The starting design is an antibody Fv directed at protein Tpau_2998 from Tsukamurella paurometabola. All structures and outcomes described here are computed predictions, plausible but untested by experiment.

Target sequence: MQPVESSAIEAAGYDPAEQILALRFTGGATYLYYEVPPEVFDDLLAAESTGRFVNGIVKPRFRAVAL

Starting design: VH: QVQLVQSGAEVKKPGASVKVSCKASGYTFTSGTMNWMRQAPGQGLEWMGWINLDSGYAKYADKFQGRVTFTLDTSISTAYMELSRLRSDDTAVYYCARDRPESGVDLAYWGQGTLVTVSS VL: DVVMTQSPLSLPVTLGQPASISCRSSQSLLNRFGATFLHWYLQKPGQSPQLLIYKVSNRLSGVPDRFSGSGSGTDFTLKISRVEAEDVGVYYCMQLKTGPITFGQGTKLEIK

This is the structural model for those sequences.
């Protein structure tokens, strides 16, 4: 997990072998997103707004489970 | 209290299609995931896929790809599963199930099941 | 796909006696973020499955404390300390580690 600059997201982590994206949200809840290509994680880290990227790309497209 | 109420039992001939509905009440419909499973008589549970209740993005298990479609009508808090080109081995009880919105625990709330019988 | 294997498939038990159901996965259910998404369900006769235990050992609210779950990696166990008549049905384990959700074959618990 590494910190990110966002008012909604405190940290992001990625498991390239399992293609699992982990997002820790403000308030401490962590969600795992399944079958996330590494390109999506790279784009998340490069995004101008991490919060908009998560809401517009990650949440709509990937299955999530609460950690 | 969350309730998922499914449409009634159906009898179909081989080659037809069936559309099963799953109406939600007692919670916000527009977040989370709806899953579809089936259970052939005397057999175990088989996952068919899921649909994102906000975006409508759906993913299907490989076995059903090309024959199944998941849709939503958010105005009536209802999810649909349509299975086409029915065969006799599609005879099963079909279930919808979703995550618990407050905890995110998946497959926590299940519909009562819909028996679909495919016979010549 | 992760294959989930349950044993026994049939479990006759005397009322008031303990019962134990095993579930084994074809690959480890651990992930680097520390969670193990292994759930247990009971399907009572004529009913839909109901969630009993989530993430290996967490009882859902309203589930009696005679039910407990344990295990890690590839091996998981559901225990009932004292079987009651209402416990009859088919028990399934389920995994959520990888894309396709998969269930064990089921264990039919009966009163003998």
């Amino acid at each position: 997990m590494q910190p990110v600059e966002s008012s909604a997201i405190e940290a992001a982590g990625y498991d390239p072998a399992e293609q699992i994206l982990a997002l820790r949200f403000t308030g401490g809840a962590t969600y795992l997103y399944y079958e996330v290509p590494p390109e999506v994680f790279d784009d998340l880290l490069a995004a101008e707004s991490t919060g908009r990227f998560v809401n517009g790309i990650v949440k709509p497209r990937f299955r999530a489970v609460a950690l | 209290q969350v309730q998922l109420v499914q449409s009634g039992a159906e009898v179909k001939k081989p080659g037809a299609s069936v559309k099963v509905s799953c109406k939600a009440s007692g919670y916000t419909f527009t977040s989370g995931t709806m899953n579809w499973m089936r259970q052939a008589p005397g057999q175990g549970l088989e996952w068919m896929g899921w649909i994102n209740l906000d975006s409508g993005y759906a993913k299907y298990a490989d076995k059903f790809q090309g024959r199944v479609t998941f849709t939503l009508d958010t105005s009536i808090s209802t999810a649909y599963m349509e299975l086409s080109r029915l065969r006799s081995d599609d005879t099963a009880v079909y279930y919808c199930a979703r995550d618990r919105p407050e905890s995110g625990v998946d497959l926590a709330y299940w519909g009562q099941g819909t028996l679909v019988t495919v016979s010549s | 796909d992760v294959v989930m294997t349950q044993s026994p498939l049939s479990l006759p038990v005397t009322l008031g006696q303990p019962a134990s159901i095993s579930c084994r996965s074809s690959q480890s259910l651990l992930n680097r973020f520390g969670a193990t998404f292994l759930h247990w369900y009971l399907q009572k006769p004529g009913q839909s499955p109901q969630l009993l235990i989530y993430k290996v050992s967490n009882r859902l609210s309203g589930v009696p404390d005679r039910f407990s779950g344990s295990g890690s990696g590839t091996d998981f166990t559901l225990k009932i300390s004292r079987v009651e008549a209402e416990d009859v049905g088919v028990y399934y384990c389920m995994q959520l580690k990888t894309g396709p959700i998969t269930f064990g074959q089921g264990t039919k618990l009966e009163i003998k």

Numbering is sequential along each chain. Antibody residues are marked heavy or light, and all others belong to the target.

Heavy Asn35, Trp50 and Asp106 surround target Arg63, while heavy Asn52, Ser55 and Tyr57 follow the helical stretch from target Lys59 to Arg61. Light Phe33 and Phe37 cover a largely nonpolar surface that includes target Ile20, Leu32 and Val65. Light Arg32 and Lys97 form salt bridges with target Asp15 and Glu18, respectively. Each trial edits the baseline, the best design so far, and is compared with it.

## Trial 1: heavy 59 and 104

The edits are heavy Lys59 to Ala and heavy Gly104 to Arg. The lysine forms a salt bridge with target Glu35, and the glycine grazes Ala66. The variant ranks higher and becomes the baseline. Heavy Arg104 lies against target Tyr31, while heavy Ala59 makes no lasting contact. The added surface may outweigh the lost bridge, though neither edit is tested alone here.

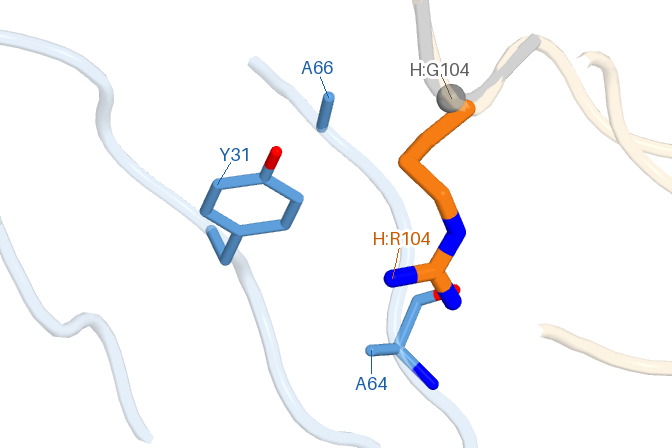
Heavy Gly104 to Arg, with the old residue in gray, the new in orange, and target Tyr31, Ala64 and Ala66 in blue. Dashes in these pictures mark polar contacts in a single prediction; the text counts only contacts that most of the models share.

## Trial 2: heavy 35 and 57, light 97 and 98

Heavy Asn35 to Tyr and Tyr57 to Gln accompany light Lys97 to Met and Thr98 to Gln. In order, the old residues hydrogen-bond to target Arg63, rest on Arg61, pair with Glu18, and brush Glu18 and Tyr34. The result is far inferior by the score. The antibody cannot be placed reliably on the target, perhaps because several anchors change at once.

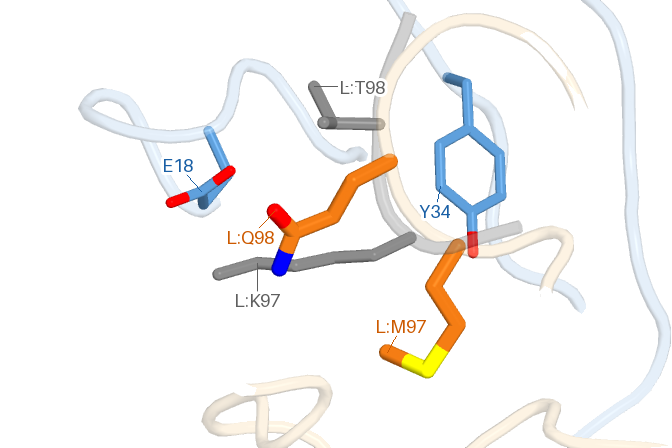
Light Lys97 to Met and Thr98 to Gln, with target Glu18 and Tyr34.

## Trial 3: light 100

Light Pro100 to Arg replaces a CDR-L3 residue with no consistent target contact. This design ranks far higher and is carried forward. The arginine forms a salt bridge with target Glu35, which lost its lysine partner in trial 1. Pairing this loop carboxylate with a long, positive side chain probably explains much of the gain.

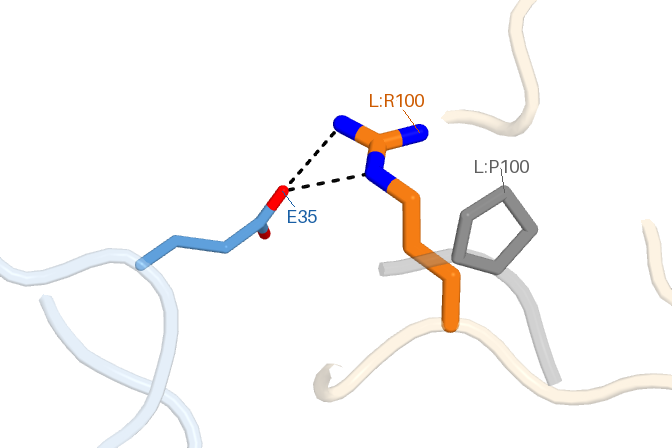
Light Pro100 to Arg, with target Glu35.

## Trial 4: light 32 and 98

Light Arg32 to Leu changes a residue lying against target Asp15, and light Thr98 to Arg changes one that skims Glu18, Tyr34 and Glu35. The ranking is essentially unchanged, so the baseline stays. The leucine keeps contact with Asp15, and the new arginine reaches Glu18 and the Ala17 backbone. Contacts lost at target Ala64, Ala66 and Leu67 may offset these additions.

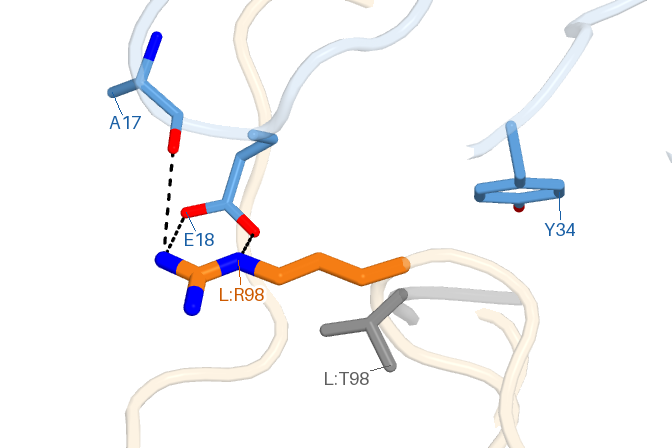
Light Thr98 to Arg, with target Ala17, Glu18 and Tyr34.

## Trial 5: heavy 104

Heavy Arg104 to Gly reverts a CDR-H3 residue that now hydrogen-bonds to the target Ala64 backbone and leans on Ala66. The variant is about level by the score and is not adopted. Glycine only grazes Val65 and Ala66, so the arginine appears dispensable in this baseline despite its contacts.

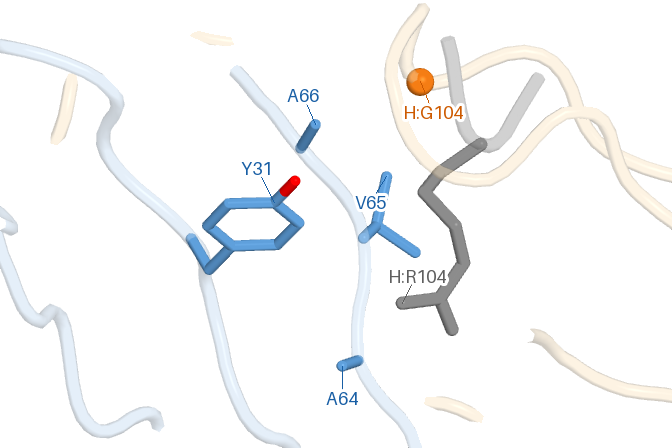
Heavy Arg104 to Gly, with target Tyr31, Ala64, Val65 and Ala66.

## Trial 6: heavy 31 and 104, light 98 and 100

Heavy Ser31 to Val and Arg104 to Gly join light Thr98 to Arg and Arg100 to Pro. The serine and threonine contribute little contact, whereas the old arginines engage target Ala64, Ala66 and Glu35. The combination ranks far lower. Light Arg98 reaches target Ala17, Glu18 and Gln19, but the Glu35 bridge disappears. Given trial 3, the return to proline is the likeliest cause.

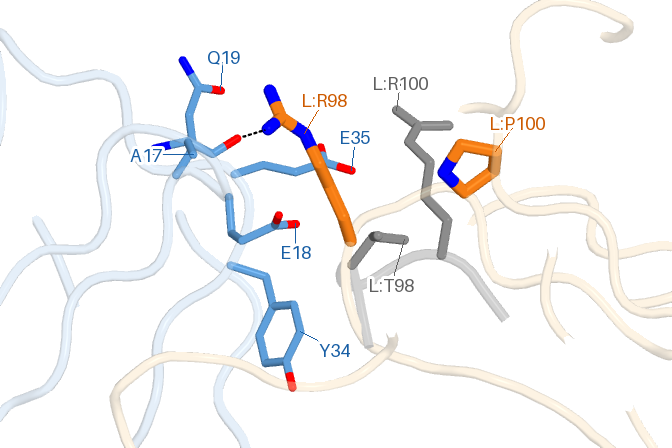
Light Thr98 to Arg and Arg100 to Pro, with target Ala17, Glu18, Gln19, Tyr34 and Glu35.

## Trial 7: heavy 33 and 104, light 32 and 100

This trial combines heavy Thr33 to Tyr and Arg104 to Gly with light Arg32 to Ser and Arg100 to Ser. The threonine brushes target Arg63, and the arginines contact Ala64, Ala66, Asp15 and Glu35. By the score, it is far inferior. Light Ser32 hydrogen-bonds to Asp15, but light Ser100 leaves Glu35 unpaired. The tyrosine presses against Arg63, whose salt bridge moves from heavy Asp106 to heavy Asp99. Both disturbances may contribute.

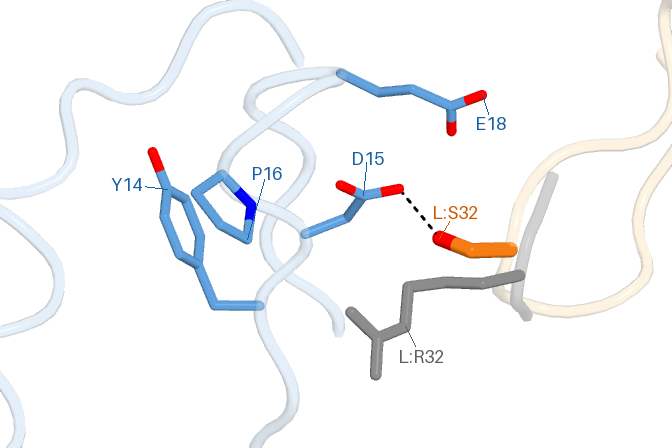
Light Arg32 to Ser, with target Tyr14, Asp15, Pro16 and Glu18.

## Trial 8: heavy 33

Heavy Thr33 to Tyr is tested alone, at a CDR-H1 position in marginal contact with target Arg63. It ranks lower. The tyrosine lies along Arg63 and hydrogen-bonds to the backbones of Phe62 and Ala64. However, heavy Asn35 loses its bond to Arg63, heavy Trp50 its contact with Phe62, and heavy Arg104 its bond to Ala64. The bulky ring seems to displace more useful interactions than it adds.

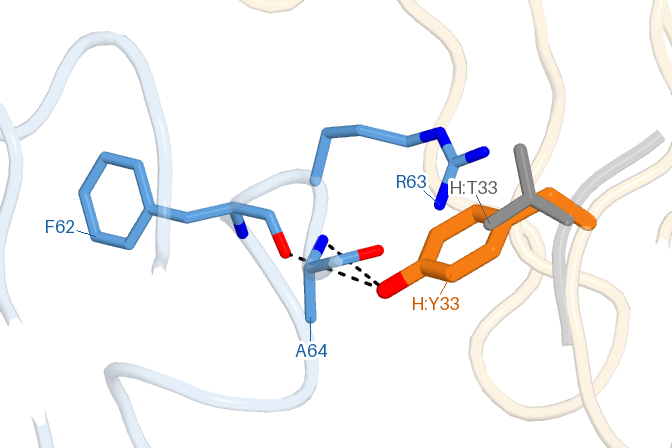
Heavy Thr33 to Tyr, with target Phe62, Arg63 and Ala64.

## Trial 9: heavy 33, 59 and 104, light 100

Heavy Thr33 to Tyr, Ala59 to Lys and Arg104 to Gly are paired with light Arg100 to Ser. Of the old residues, only the arginines make firm contacts, at target Ala64, Ala66 and Glu35. The design ranks far below the baseline. Heavy Lys59 takes over the Glu35 bridge, but target Arg63 loses its bonds to heavy Asn35 and Asp106 and pairs with heavy Asp99. The lysine apparently cannot compensate for the tyrosine and the other edits.

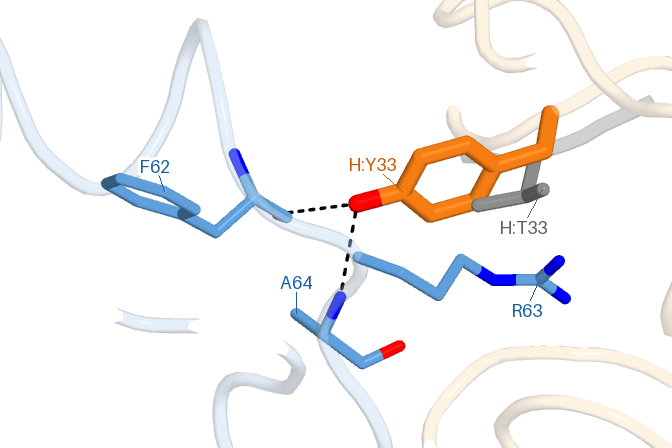
Heavy Thr33 to Tyr, shown beside target Phe62, Arg63 and Ala64.

## Trial 10: heavy 99 and 104, light 35 and 60

The edits are heavy Asp99 to Glu and Arg104 to Gly, plus light Ala35 to Gly and Leu60 to Phe. The arginine engages target Ala64 and Ala66, the alanine skims Leu67, and the others make no lasting contact. The outcome is a near tie, and the baseline stands. The new residues touch little, but heavy Ser103 gains a backbone bond to target Ala66. Losses, including the salt bridge from heavy Asp106, may cancel that gain.

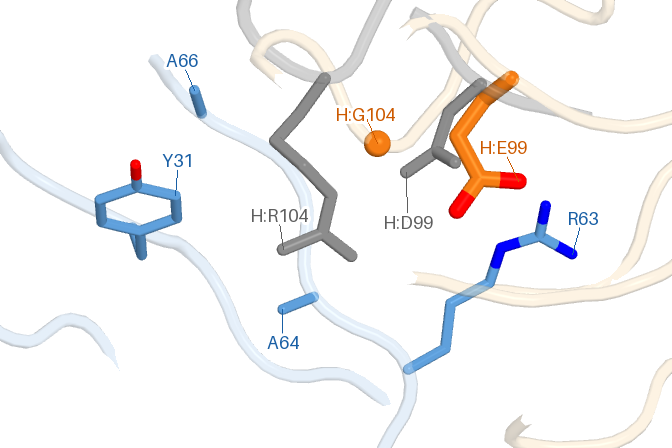
Heavy Arg104 to Gly and Asp99 to Glu, with target Tyr31, Arg63, Ala64 and Ala66.

## Trial 11: light 98 and 100

Light Thr98 to Arg and Arg100 to Ser shift a positive charge along CDR-L3, from the partner of target Glu35 to a position with only glancing contacts. The variant ranks about equally and is not kept. Light Arg98 forms a salt bridge with target Glu18, while the serine makes no stable contact. One charge pair may substitute for the other. In trial 6, with proline at light 100, the same arginine forms no such bridge.

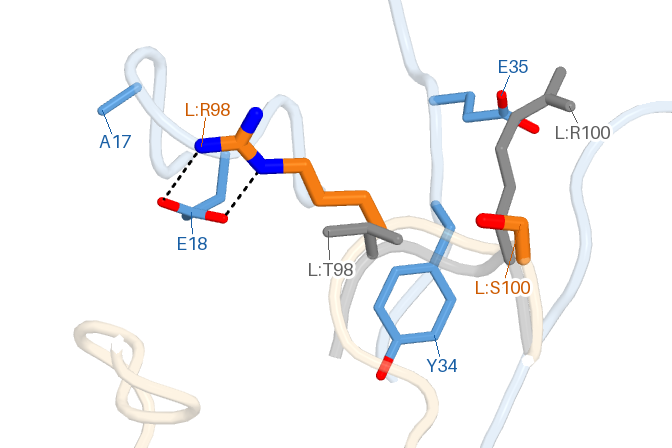
Light Thr98 to Arg and Arg100 to Ser, with target Ala17, Glu18, Tyr34 and Glu35.

## Trial 12: light 97

Light Lys97 to Asn replaces a side chain that runs along target Glu18 and pairs with its charge. The edit is inferior by the score. Asparagine only brushes Ile20 and Tyr34, and heavy Arg104 also loses its hold on target Ala64 and Ala66. A short, neutral amide cannot supply the salt bridge, which probably contributes.

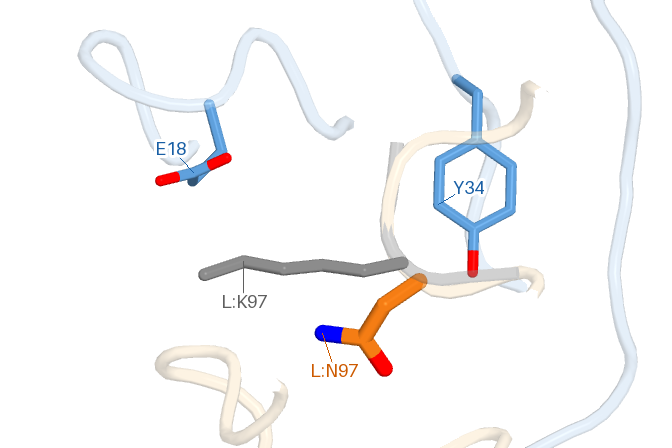
Light Lys97 to Asn, with target Glu18 and Tyr34.

## Trial 13: heavy 102, 104 and 105, light 35

Heavy Glu102 to Gly, Arg104 to Gly and Val105 to Ser come with light Ala35 to Gly. Only the arginine has substantial contacts beforehand, with target Ala64 and Ala66. The design ranks slightly higher, and all four edits enter the baseline. Heavy Gly104 bonds through its backbone to target Arg63, heavy Ser105 meets Val65, and heavy Ser103 pairs backbone to backbone with Ala66. Heavy Asp99 replaces heavy Asp106 as the partner of Arg63. Smaller side chains may let CDR-H3 settle closer, although no single edit can be credited.

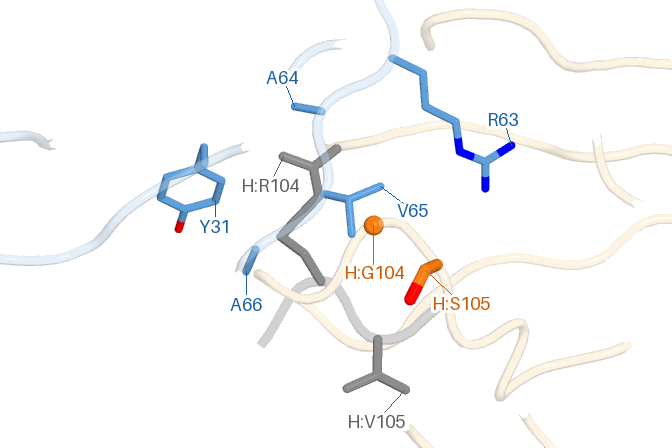
Heavy Arg104 to Gly and Val105 to Ser, with target Tyr31 and Arg63 through Ala66.

## Trial 14: heavy 57 and 104, light 37 and 98

Heavy Tyr57 to Gln and Gly104 to Gln accompany light Phe37 to Leu and Thr98 to Asn. The tyrosine rests on target Arg61, the glycine bonds to Arg63, the phenylalanine covers Leu32 and Val65 through Leu67, and the threonine is peripheral. This set is far inferior by the score. Leucine retains only Val65, the other new residues make faint contacts, and heavy Asp99 loses its salt bridge. Reduced aromatic coverage and a looser fit around Arg63 are both plausible causes.

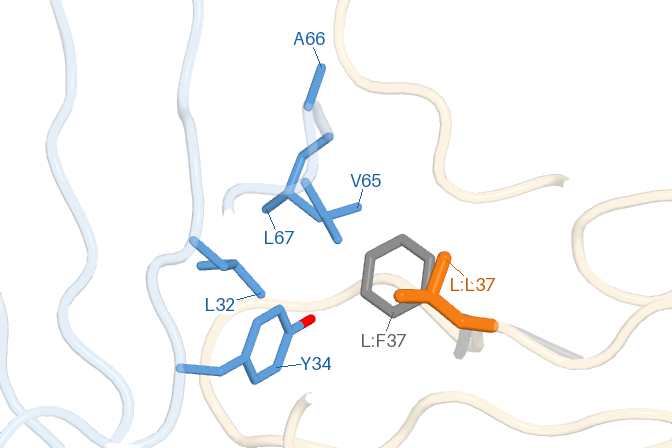
Light Phe37 to Leu, with target Leu32, Tyr34, Val65, Ala66 and Leu67.

## Trial 15: light 97

Light Lys97 to Asn is repeated on the current baseline, where the lysine still pairs with target Glu18. The ranking hardly moves, and the lysine stays. Asparagine again only skims Ile20 and Tyr34. The value of the bridge seems to depend on the surrounding design, but the contacts do not clearly explain the difference from trial 12.

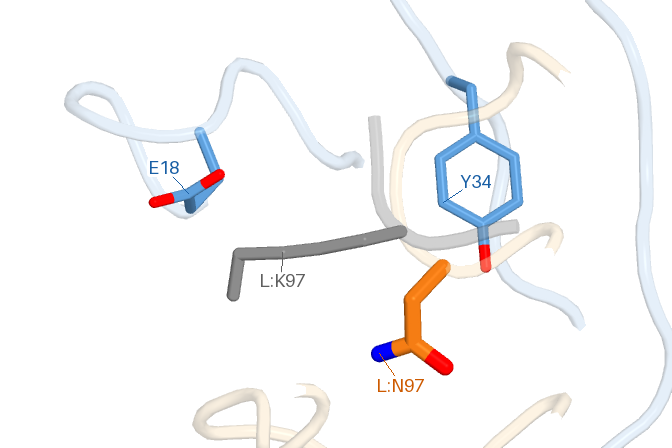
Light Lys97 to Asn, shown beside target Glu18 and Tyr34.

## Trial 16: light 32 and 100

Light Arg32 to Ser and Arg100 to Pro replace the salt-bridge partners of target Asp15 and Glu35. The pair ranks lower. Serine keeps a hydrogen bond to Asp15, while proline scarcely reaches Glu35. Losing both charge pairs is the likely cost, and trials 3 and 4 point more toward light 100.

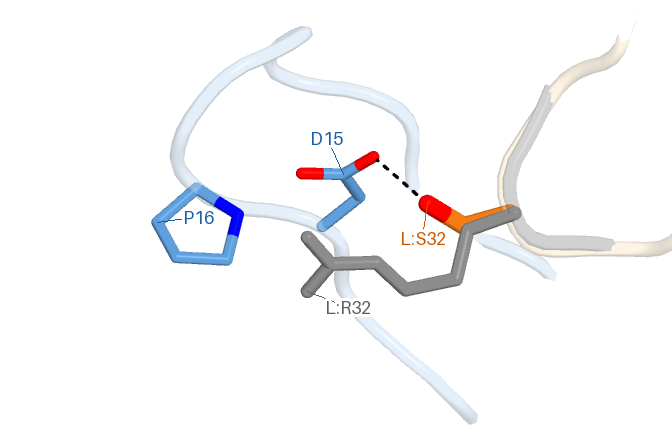
Light Arg32 to Ser, with target Asp15 and Pro16.

## Trial 17: heavy 57, light 100

Heavy Tyr57 to Met alters the residue resting on target Arg61, and light Arg100 to Lys alters the partner of Glu35. The variant is comparable by the score, leaving the baseline in place. Methionine only grazes Pro60 and Arg61, while lysine preserves the salt bridge. This suggests that either positive side chain serves and that the tyrosine is not essential.

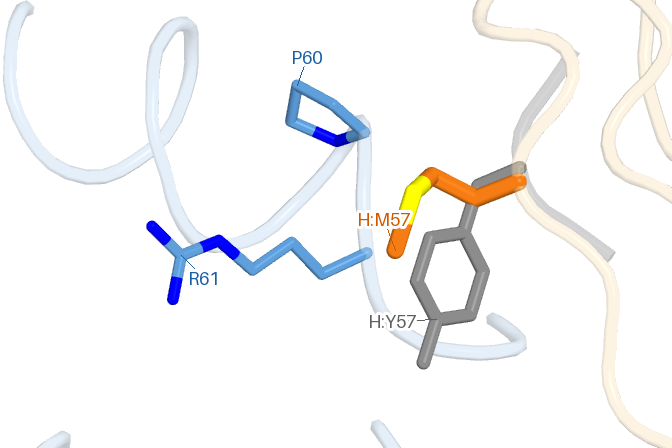
Heavy Tyr57 to Met, with target Pro60 and Arg61.

## The best design and what the target favors

The design from trial 13 is the best overall and ranks far higher than the start. It carries heavy Lys59 to Ala, Glu102 to Gly and Val105 to Ser, with light Ala35 to Gly and Pro100 to Arg. Heavy 104 is glycine again, and the interface is predicted with confidence.

Final design: VH: QVQLVQSGAEVKKPGASVKVSCKASGYTFTSGTMNWMRQAPGQGLEWMGWINLDSGYAAYADKFQGRVTFTLDTSISTAYMELSRLRSDDTAVYYCARDRPGSGSDLAYWGQGTLVTVSS VL: DVVMTQSPLSLPVTLGQPASISCRSSQSLLNRFGGTFLHWYLQKPGQSPQLLIYKVSNRLSGVPDRFSGSGSGTDFTLKISRVEAEDVGVYYCMQLKTGRITFGQGTKLEIK

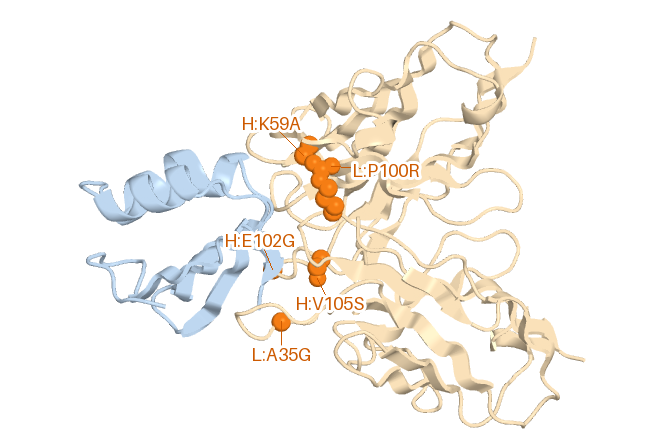
The final complex, with the target pale blue, the antibody pale orange, and side chains that differ from the start as orange spheres.

The predictions favor positive charges facing the target's acidic residues. The clearest case is light 100, where arginine, or apparently lysine, pairs with target Glu35. Light Lys97 opposite Glu18 matters in one background but little in another, and light Arg32 opposite Asp15 appears more replaceable.

The modelled interface also rests on aromatic rings at light 33 and 37, covering the nonpolar surface around target Leu32, although the first is never varied and the second never alone. Target Arg63 is held by heavy Asn35, heavy Trp50 and a CDR-H3 aspartate. Small residues at heavy 102, 104 and 105, together with glycine at light 35, are slightly favored.

The predictions argue against tyrosine at heavy 33, proline at light 100, and removing several anchoring side chains together. An added contact is expected to help little if it displaces those its neighbors already make.